# Nanobody mutations at the interface with an ArsR family regulator

The target was an ArsR family transcriptional regulator from Rhodobacterales.

Target sequence: MSRQQAERAEAEVPSETGAPGPADLVASAEDAAGFLKALGHEGRLTILCHLSSGPKSVMELETLLSSRQAAVSQQLARLRLEGLVSARREGQAIFYSILDPKVERMVRLLAELFCRRD

Starting nanobody, numbered sequentially: QVQLVESGGGMVQPGGSLRLSCAASGFTFGNTVDSWVRRAPGKGPEWVSTIDQDGSLIDYADSVKGRFTISRDNAKNTLYLQMNSLKPEDTALYYCAKMQWGGGSESLYWGQGTQVTVSS

All structures and binding changes here were predicted, not measured.

## The CDR2 and CDR3 contacts

The first trial changed binder leucine 57 to glutamate, serine 105 to tyrosine and leucine 108 to glutamine. Honestly, the mutant looked like a step backward in predicted binding, and the start remained the incumbent. Leu57 had rested against target Ala70 and Ala71, and Leu108 against target Arg80 and Leu81. Making both polar plausibly hurt, but the mutant could not be placed reliably.

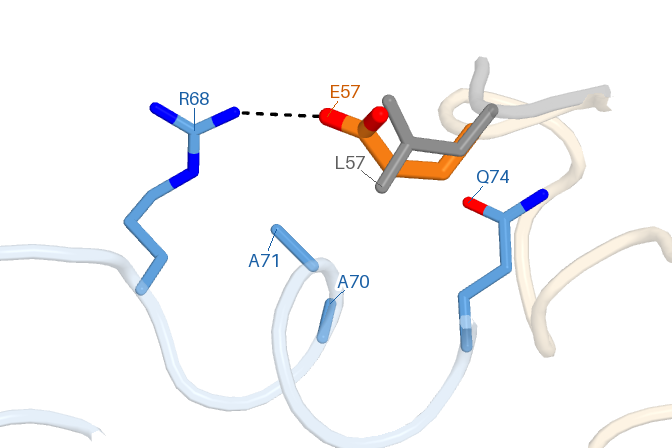
Leucine 57 to glutamate near target Ala70, Ala71 and Gln74, with the old side chain gray, the new orange and target residues blue. Throughout, dashed lines are the polar contacts of just the one model drawn; the text counts only contacts that most of the models share.

Changing threonine 50 to serine and glutamate 106 to methionine appeared inconsequential for predicted binding, so neither was kept. Ser50 lost threonine's backbone hydrogen bond to target Gln74. Position 106 traded a salt bridge with target Arg80 for a backbone hydrogen bond to Arg89 and packing against Tyr96, so gains may have offset losses.

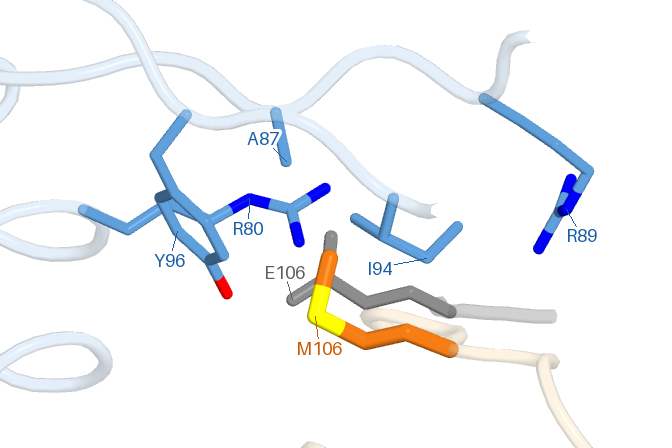
Glutamate 106 to methionine among target Arg80, Arg89, Ile94 and Tyr96.

Consider leucine 57 to alanine with alanine 97 to leucine. Relative to the incumbent, predicted affinity was sharply lowered. Alanine probably could not cover target Ala70 and Ala71 as leucine had, while Leu97 may have crowded target Leu81. No dependable complex emerged to check either idea.

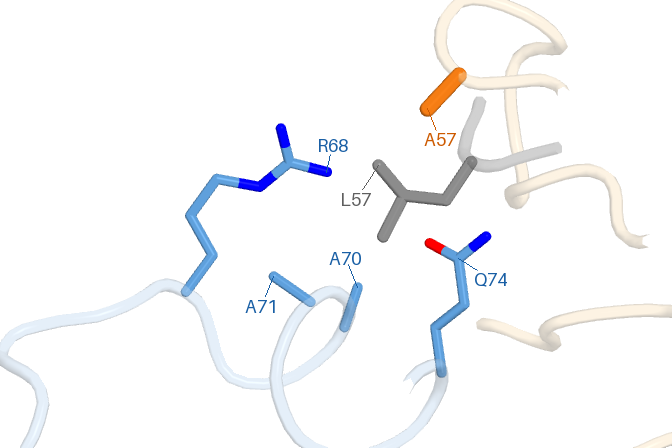
Leucine 57 to alanine beside target Ala70, Ala71 and Gln74.

Changing asparagine 31 to tyrosine and tryptophan 101 to valine was strongly favorable for predicted binding, and this became the incumbent. Tyr31 grazed target Ala70, whereas asparagine had lacked a stable partner. Val101 kept the contact with target Ser73 and added Gln69, and binder Val33 also reached Ser73. The trial did not separate the two mutations' contributions.

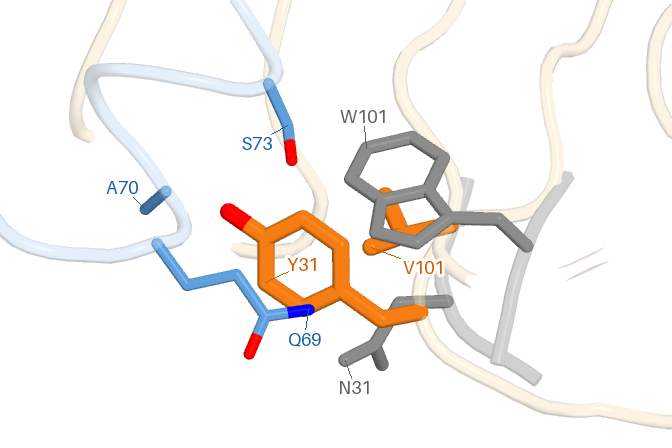
Tryptophan 101 to valine and asparagine 31 to tyrosine, with target Gln69, Ala70 and Ser73.

Next came glycine 102 to tyrosine, serine 105 to arginine and leucine 108 to phenylalanine. Honestly, this looked like a big step backward in modelled binding. Phe108 retained leucine's partners, but Arg105 put a positive charge beside target Arg89, and binder Val101 lost target Gln69 and Ser73. Repulsion and lost packing may have outweighed the gains, which included a salt bridge from binder Asp59 to target Arg78.

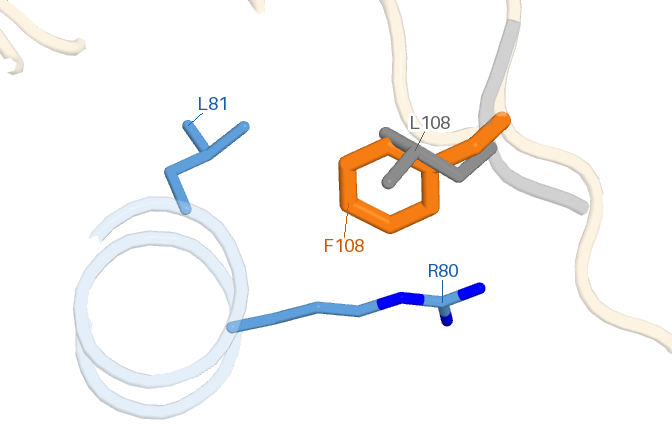
Leucine 108 to phenylalanine beside target Arg80 and Leu81.

## Around target Ala70 and Gln74

Tyrosine 31 to serine with leucine 57 to valine appeared detrimental to predicted binding. Ser31 no longer reached target Ala70. Val57 kept the backbone hydrogen bond to target Gln74 but gave up Ala70 and Ala71, suggesting that the shorter side chains left this stretch of helix poorly covered.

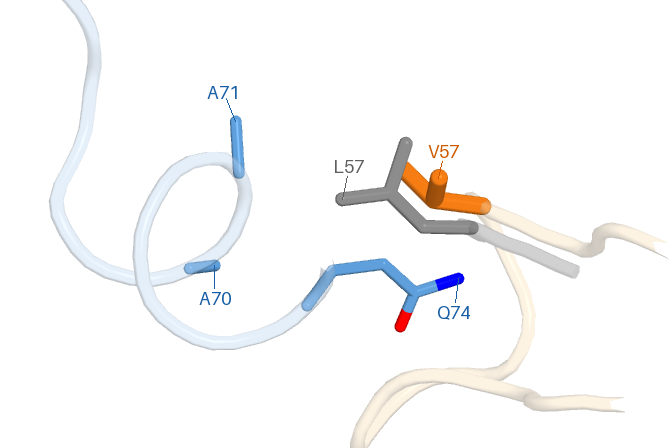
Leucine 57 to valine with target Ala70, Ala71 and Gln74.

Consider leucine 57 to tyrosine alone. Against the incumbent, computed affinity fell steeply, and the binder's placement became uncertain. Leucine had fitted against target Ala70 and Ala71, where a long, rigid ring was perhaps the wrong shape.

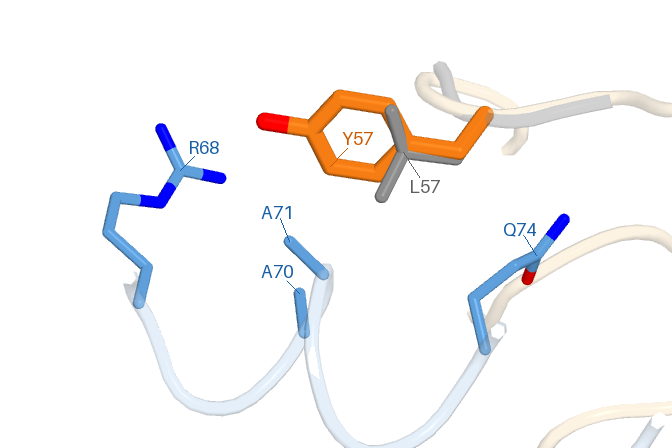
Leucine 57 to tyrosine, overlaid on the incumbent's pose near target Ala70, Ala71 and Gln74.

Threonine 50 to lysine was highly unfavorable for predicted binding. Threonine had nestled against target Gln74 with a backbone hydrogen bond. The mutant gave no trustworthy complex, but since serine had been tolerated in a pair of mutations, lysine may simply have been too long.

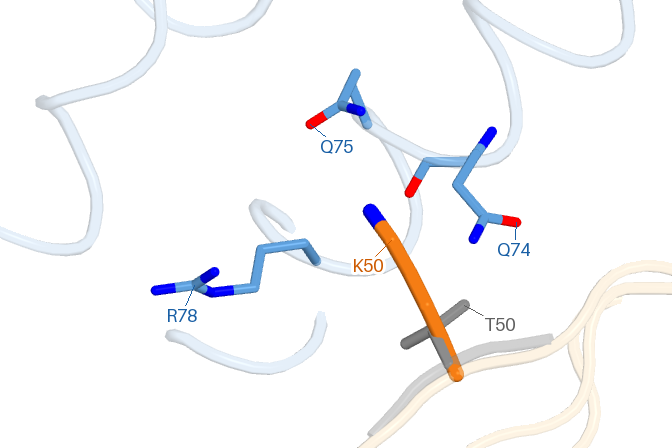
Threonine 50 to lysine, overlaid on the incumbent's pose near target Gln74, Gln75 and Arg78.

Another trial changed aspartate 52 to lysine and glycine 103 to glutamine. Honestly, the prediction looked like a major setback. Asp52 had only skimmed target Ala70 and Gln74, and Gly103 had no consistent partner. With the mutant's position unresolved, the contacts did not explain the loss.

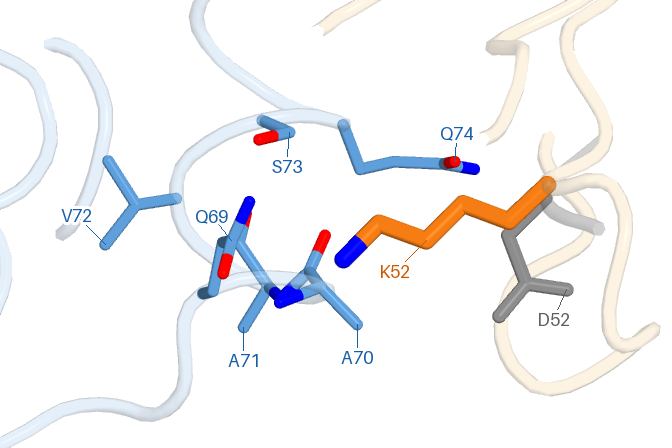
Aspartate 52 to lysine, overlaid on the incumbent's pose along target Gln69 through Gln74.

## The binder loops along the target's helix and strands

Together, isoleucine 58 to glutamate, serine 105 to leucine and serine 107 to glutamine appeared very detrimental to modelled binding. Ser107 had hydrogen-bonded to target Arg80, while the other two made only glancing contacts. Disrupting that bond was one possible cause, though no reliable structure showed it.

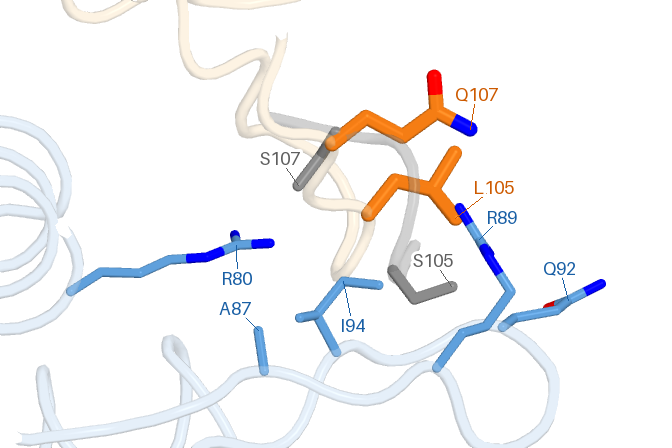
Serine 105 to leucine and serine 107 to glutamine, overlaid on the incumbent's pose near target Arg80, Arg89 and Ile94.

Consider aspartate 52 to asparagine, glutamine 100 to valine and valine 101 to tryptophan. Predicted affinity was raised, and all three joined Tyr31 in the incumbent. The restored Trp101 kept target Ser73, gave up Gln69 and hydrogen-bonded to Tyr96. Asn52 remained peripheral and Val100 had no lasting target contact. Elsewhere, binder Asp59 gained a hydrogen bond to target Gln74, and binder Met99 met target Arg80. These additions may have helped, but no single mutation could be credited.

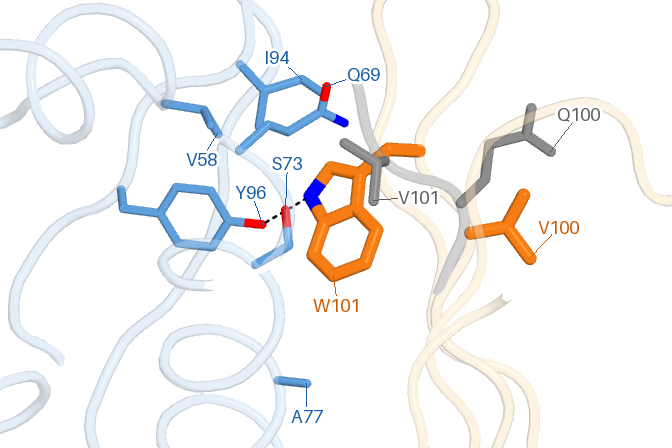
Valine 101 to tryptophan and glutamine 100 to valine, with target Gln69, Ser73 and Tyr96.

Serine 105 to glutamate was neutral for predicted binding and was not kept. A faint contact with target Ile94 gave way to a salt bridge with Arg89. Surface ion pairs often barely repay the cost of shedding water, which may have applied here.

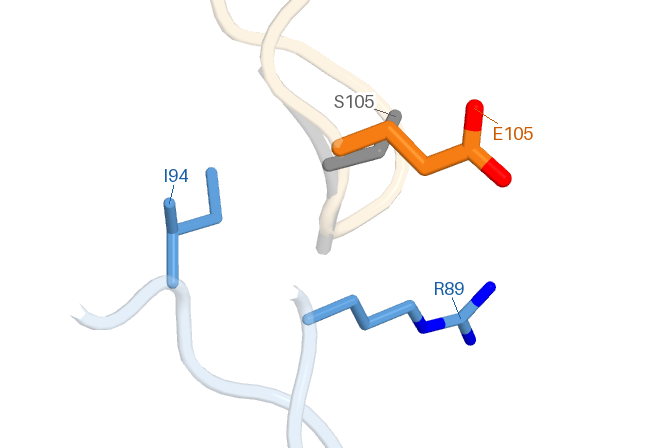
Serine 105 to glutamate beside target Arg89 and Ile94.

Honestly, the serine 35 to tryptophan mutant looked like a long step backward in computed binding. Serine had sat just within reach of target Leu81. There was probably no room for an indole ring, although the mutant's binding geometry remained uncertain.

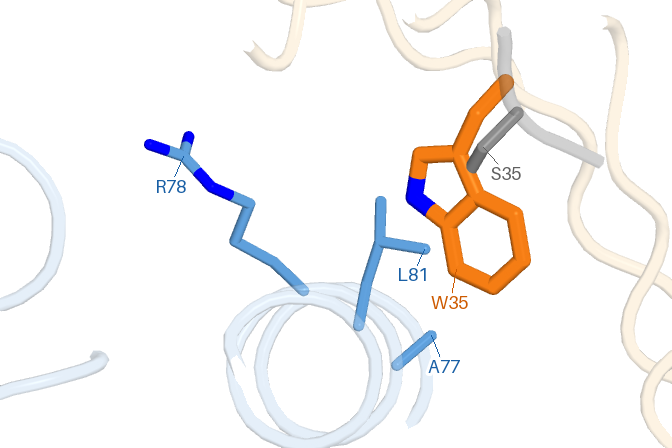
Serine 35 to tryptophan near target Ala77, Arg78 and Leu81.

Tyrosine 31 to glutamine appeared severely detrimental to predicted binding. In this incumbent, the ring lay against target Ala70 and Ser73. Glutamine held neither, and binder Asp59 lost its hydrogen bond to target Gln74. As a lone mutation, this isolated the value of Tyr31, probably as a broad surface against two small helix residues.

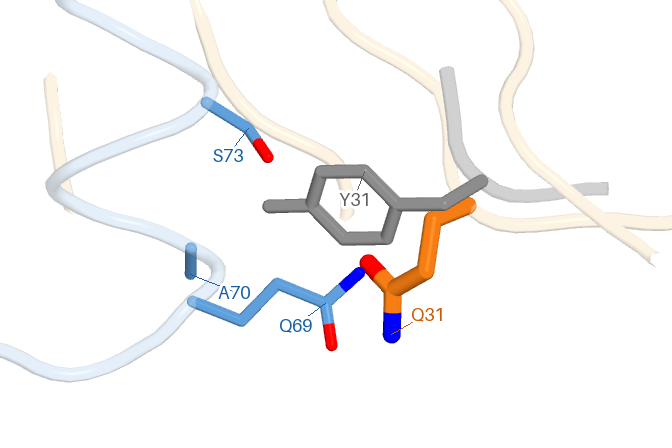
Tyrosine 31 to glutamine with target Gln69, Ala70 and Ser73.

Consider asparagine 52 to aspartate with leucine 57 to aspartate. Relative to the incumbent, expected affinity was greatly lowered. Asp57 preserved the backbone hydrogen bond to target Gln74 but lost Ala70, and binder Asp59 again let go of Gln74. The backbone bond apparently could not make up for lost nonpolar contact, and clustering acidic groups may have added a penalty.

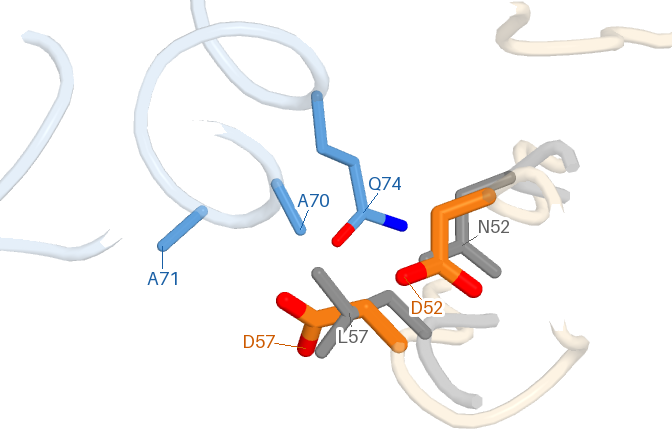
Leucine 57 to aspartate and asparagine 52 to aspartate near target Ala70, Ala71 and Gln74.

## CDR3 and its surroundings

Combining isoleucine 58 to tyrosine, glycine 103 to glutamate and glycine 104 to valine was strongly unfavorable for predicted binding. The binder sat differently on the target, and Gly104's backbone hydrogen bond to target Arg89 disappeared. Glycine permits backbone shapes that other residues resist, so the loop may have needed that freedom.

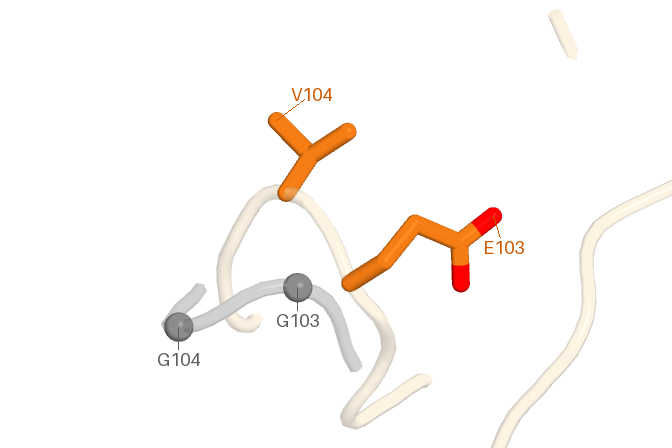
Glycine 104 to valine and glycine 103 to glutamate, with the old binder overlaid on the new pose and no target residue near enough to draw.

Then came threonine 50 to histidine with glutamate 106 to glutamine. Honestly, this looked like a large step backward in predicted binding, with no convincing docked arrangement. Neutral glutamine could not reproduce Glu106's salt bridge to target Arg80. However, the earlier variant with methionine had lost that bridge without a net penalty, so crowding by His50 near target Gln74 and Leu81 seemed the likelier cause.

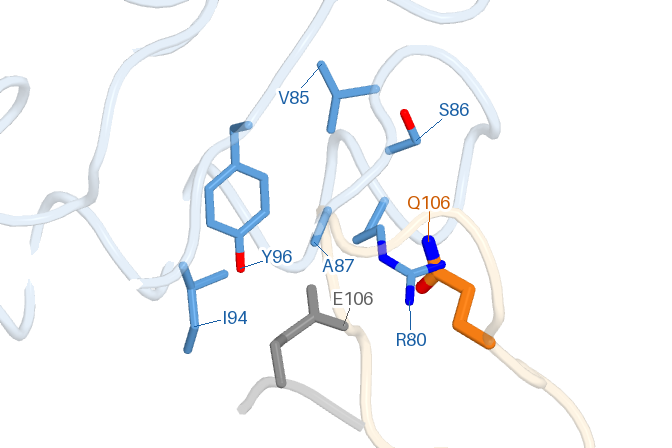
Glutamate 106 to glutamine, overlaid on the incumbent's pose near target Arg80, Ala87, Ile94 and Tyr96.

Tryptophan 101 to phenylalanine appeared beneficial to predicted binding and was kept. The smaller ring lost the hydrogen bond to target Tyr96, retained Ser73 and reached Val58 and Leu76. Binder Val37 and Trp47 also settled against target Leu81. Better hydrophobic fit seemingly outweighed the losses, which included binder Glu106's salt bridge to target Arg80.

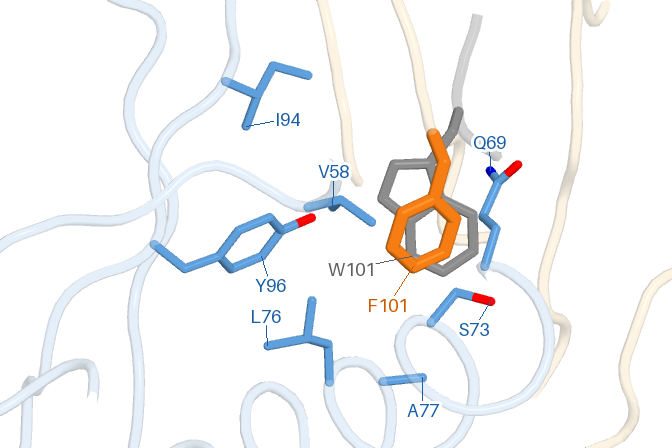
Tryptophan 101 to phenylalanine among target Val58, Ser73, Leu76 and Tyr96.

## The whole interface

That variant was the best overall, with predicted binding far better than the start's. It carried asparagine 31 to tyrosine, aspartate 52 to asparagine, glutamine 100 to valine and tryptophan 101 to phenylalanine.

Final sequence: QVQLVESGGGMVQPGGSLRLSCAASGFTFGYTVDSWVRRAPGKGPEWVSTINQDGSLIDYADSVKGRFTISRDNAKNTLYLQMNSLKPEDTALYYCAKMVFGGGSESLYWGQGTQVTVSS

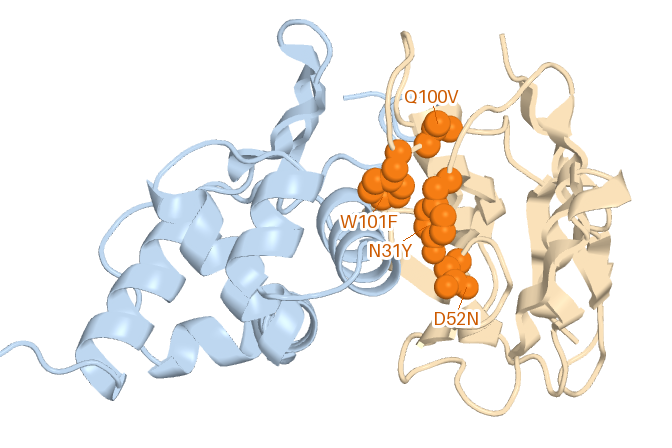
The final complex, with the target pale blue, the binder pale orange and side chains differing from the start as orange spheres.

The predictions favored well-fitted nonpolar cover along the target's helix: binder Tyr31 and Leu57 at target Ala70, and binder Phe101 at target Val58, Ser73 and Leu76. In the final model, binder Val33 and Met99 covered target Ala77, while binder Val37, Trp47, Leu108 and Trp110 surrounded target Leu81, though these were not tested individually.

Polar contacts framed that packing. Binder Thr50, Leu57 and Asp59 hydrogen-bonded to target Gln74, and binder Gly104 and Ser107 to target Arg89 and Arg80, respectively. Binder Lys43 and Asp62 formed salt bridges with target Glu30 and Lys37, but an extra bridge to Arg89 brought no predicted gain.

On the binder, the predictions favored keeping leucine at 57, tyrosine at 31 and phenylalanine at 101, and avoiding bulk at 35 and 50. Less certainly, because those mutations came in groups, they also argued against replacing the CDR3 glycines or putting a positive charge beside target Arg89.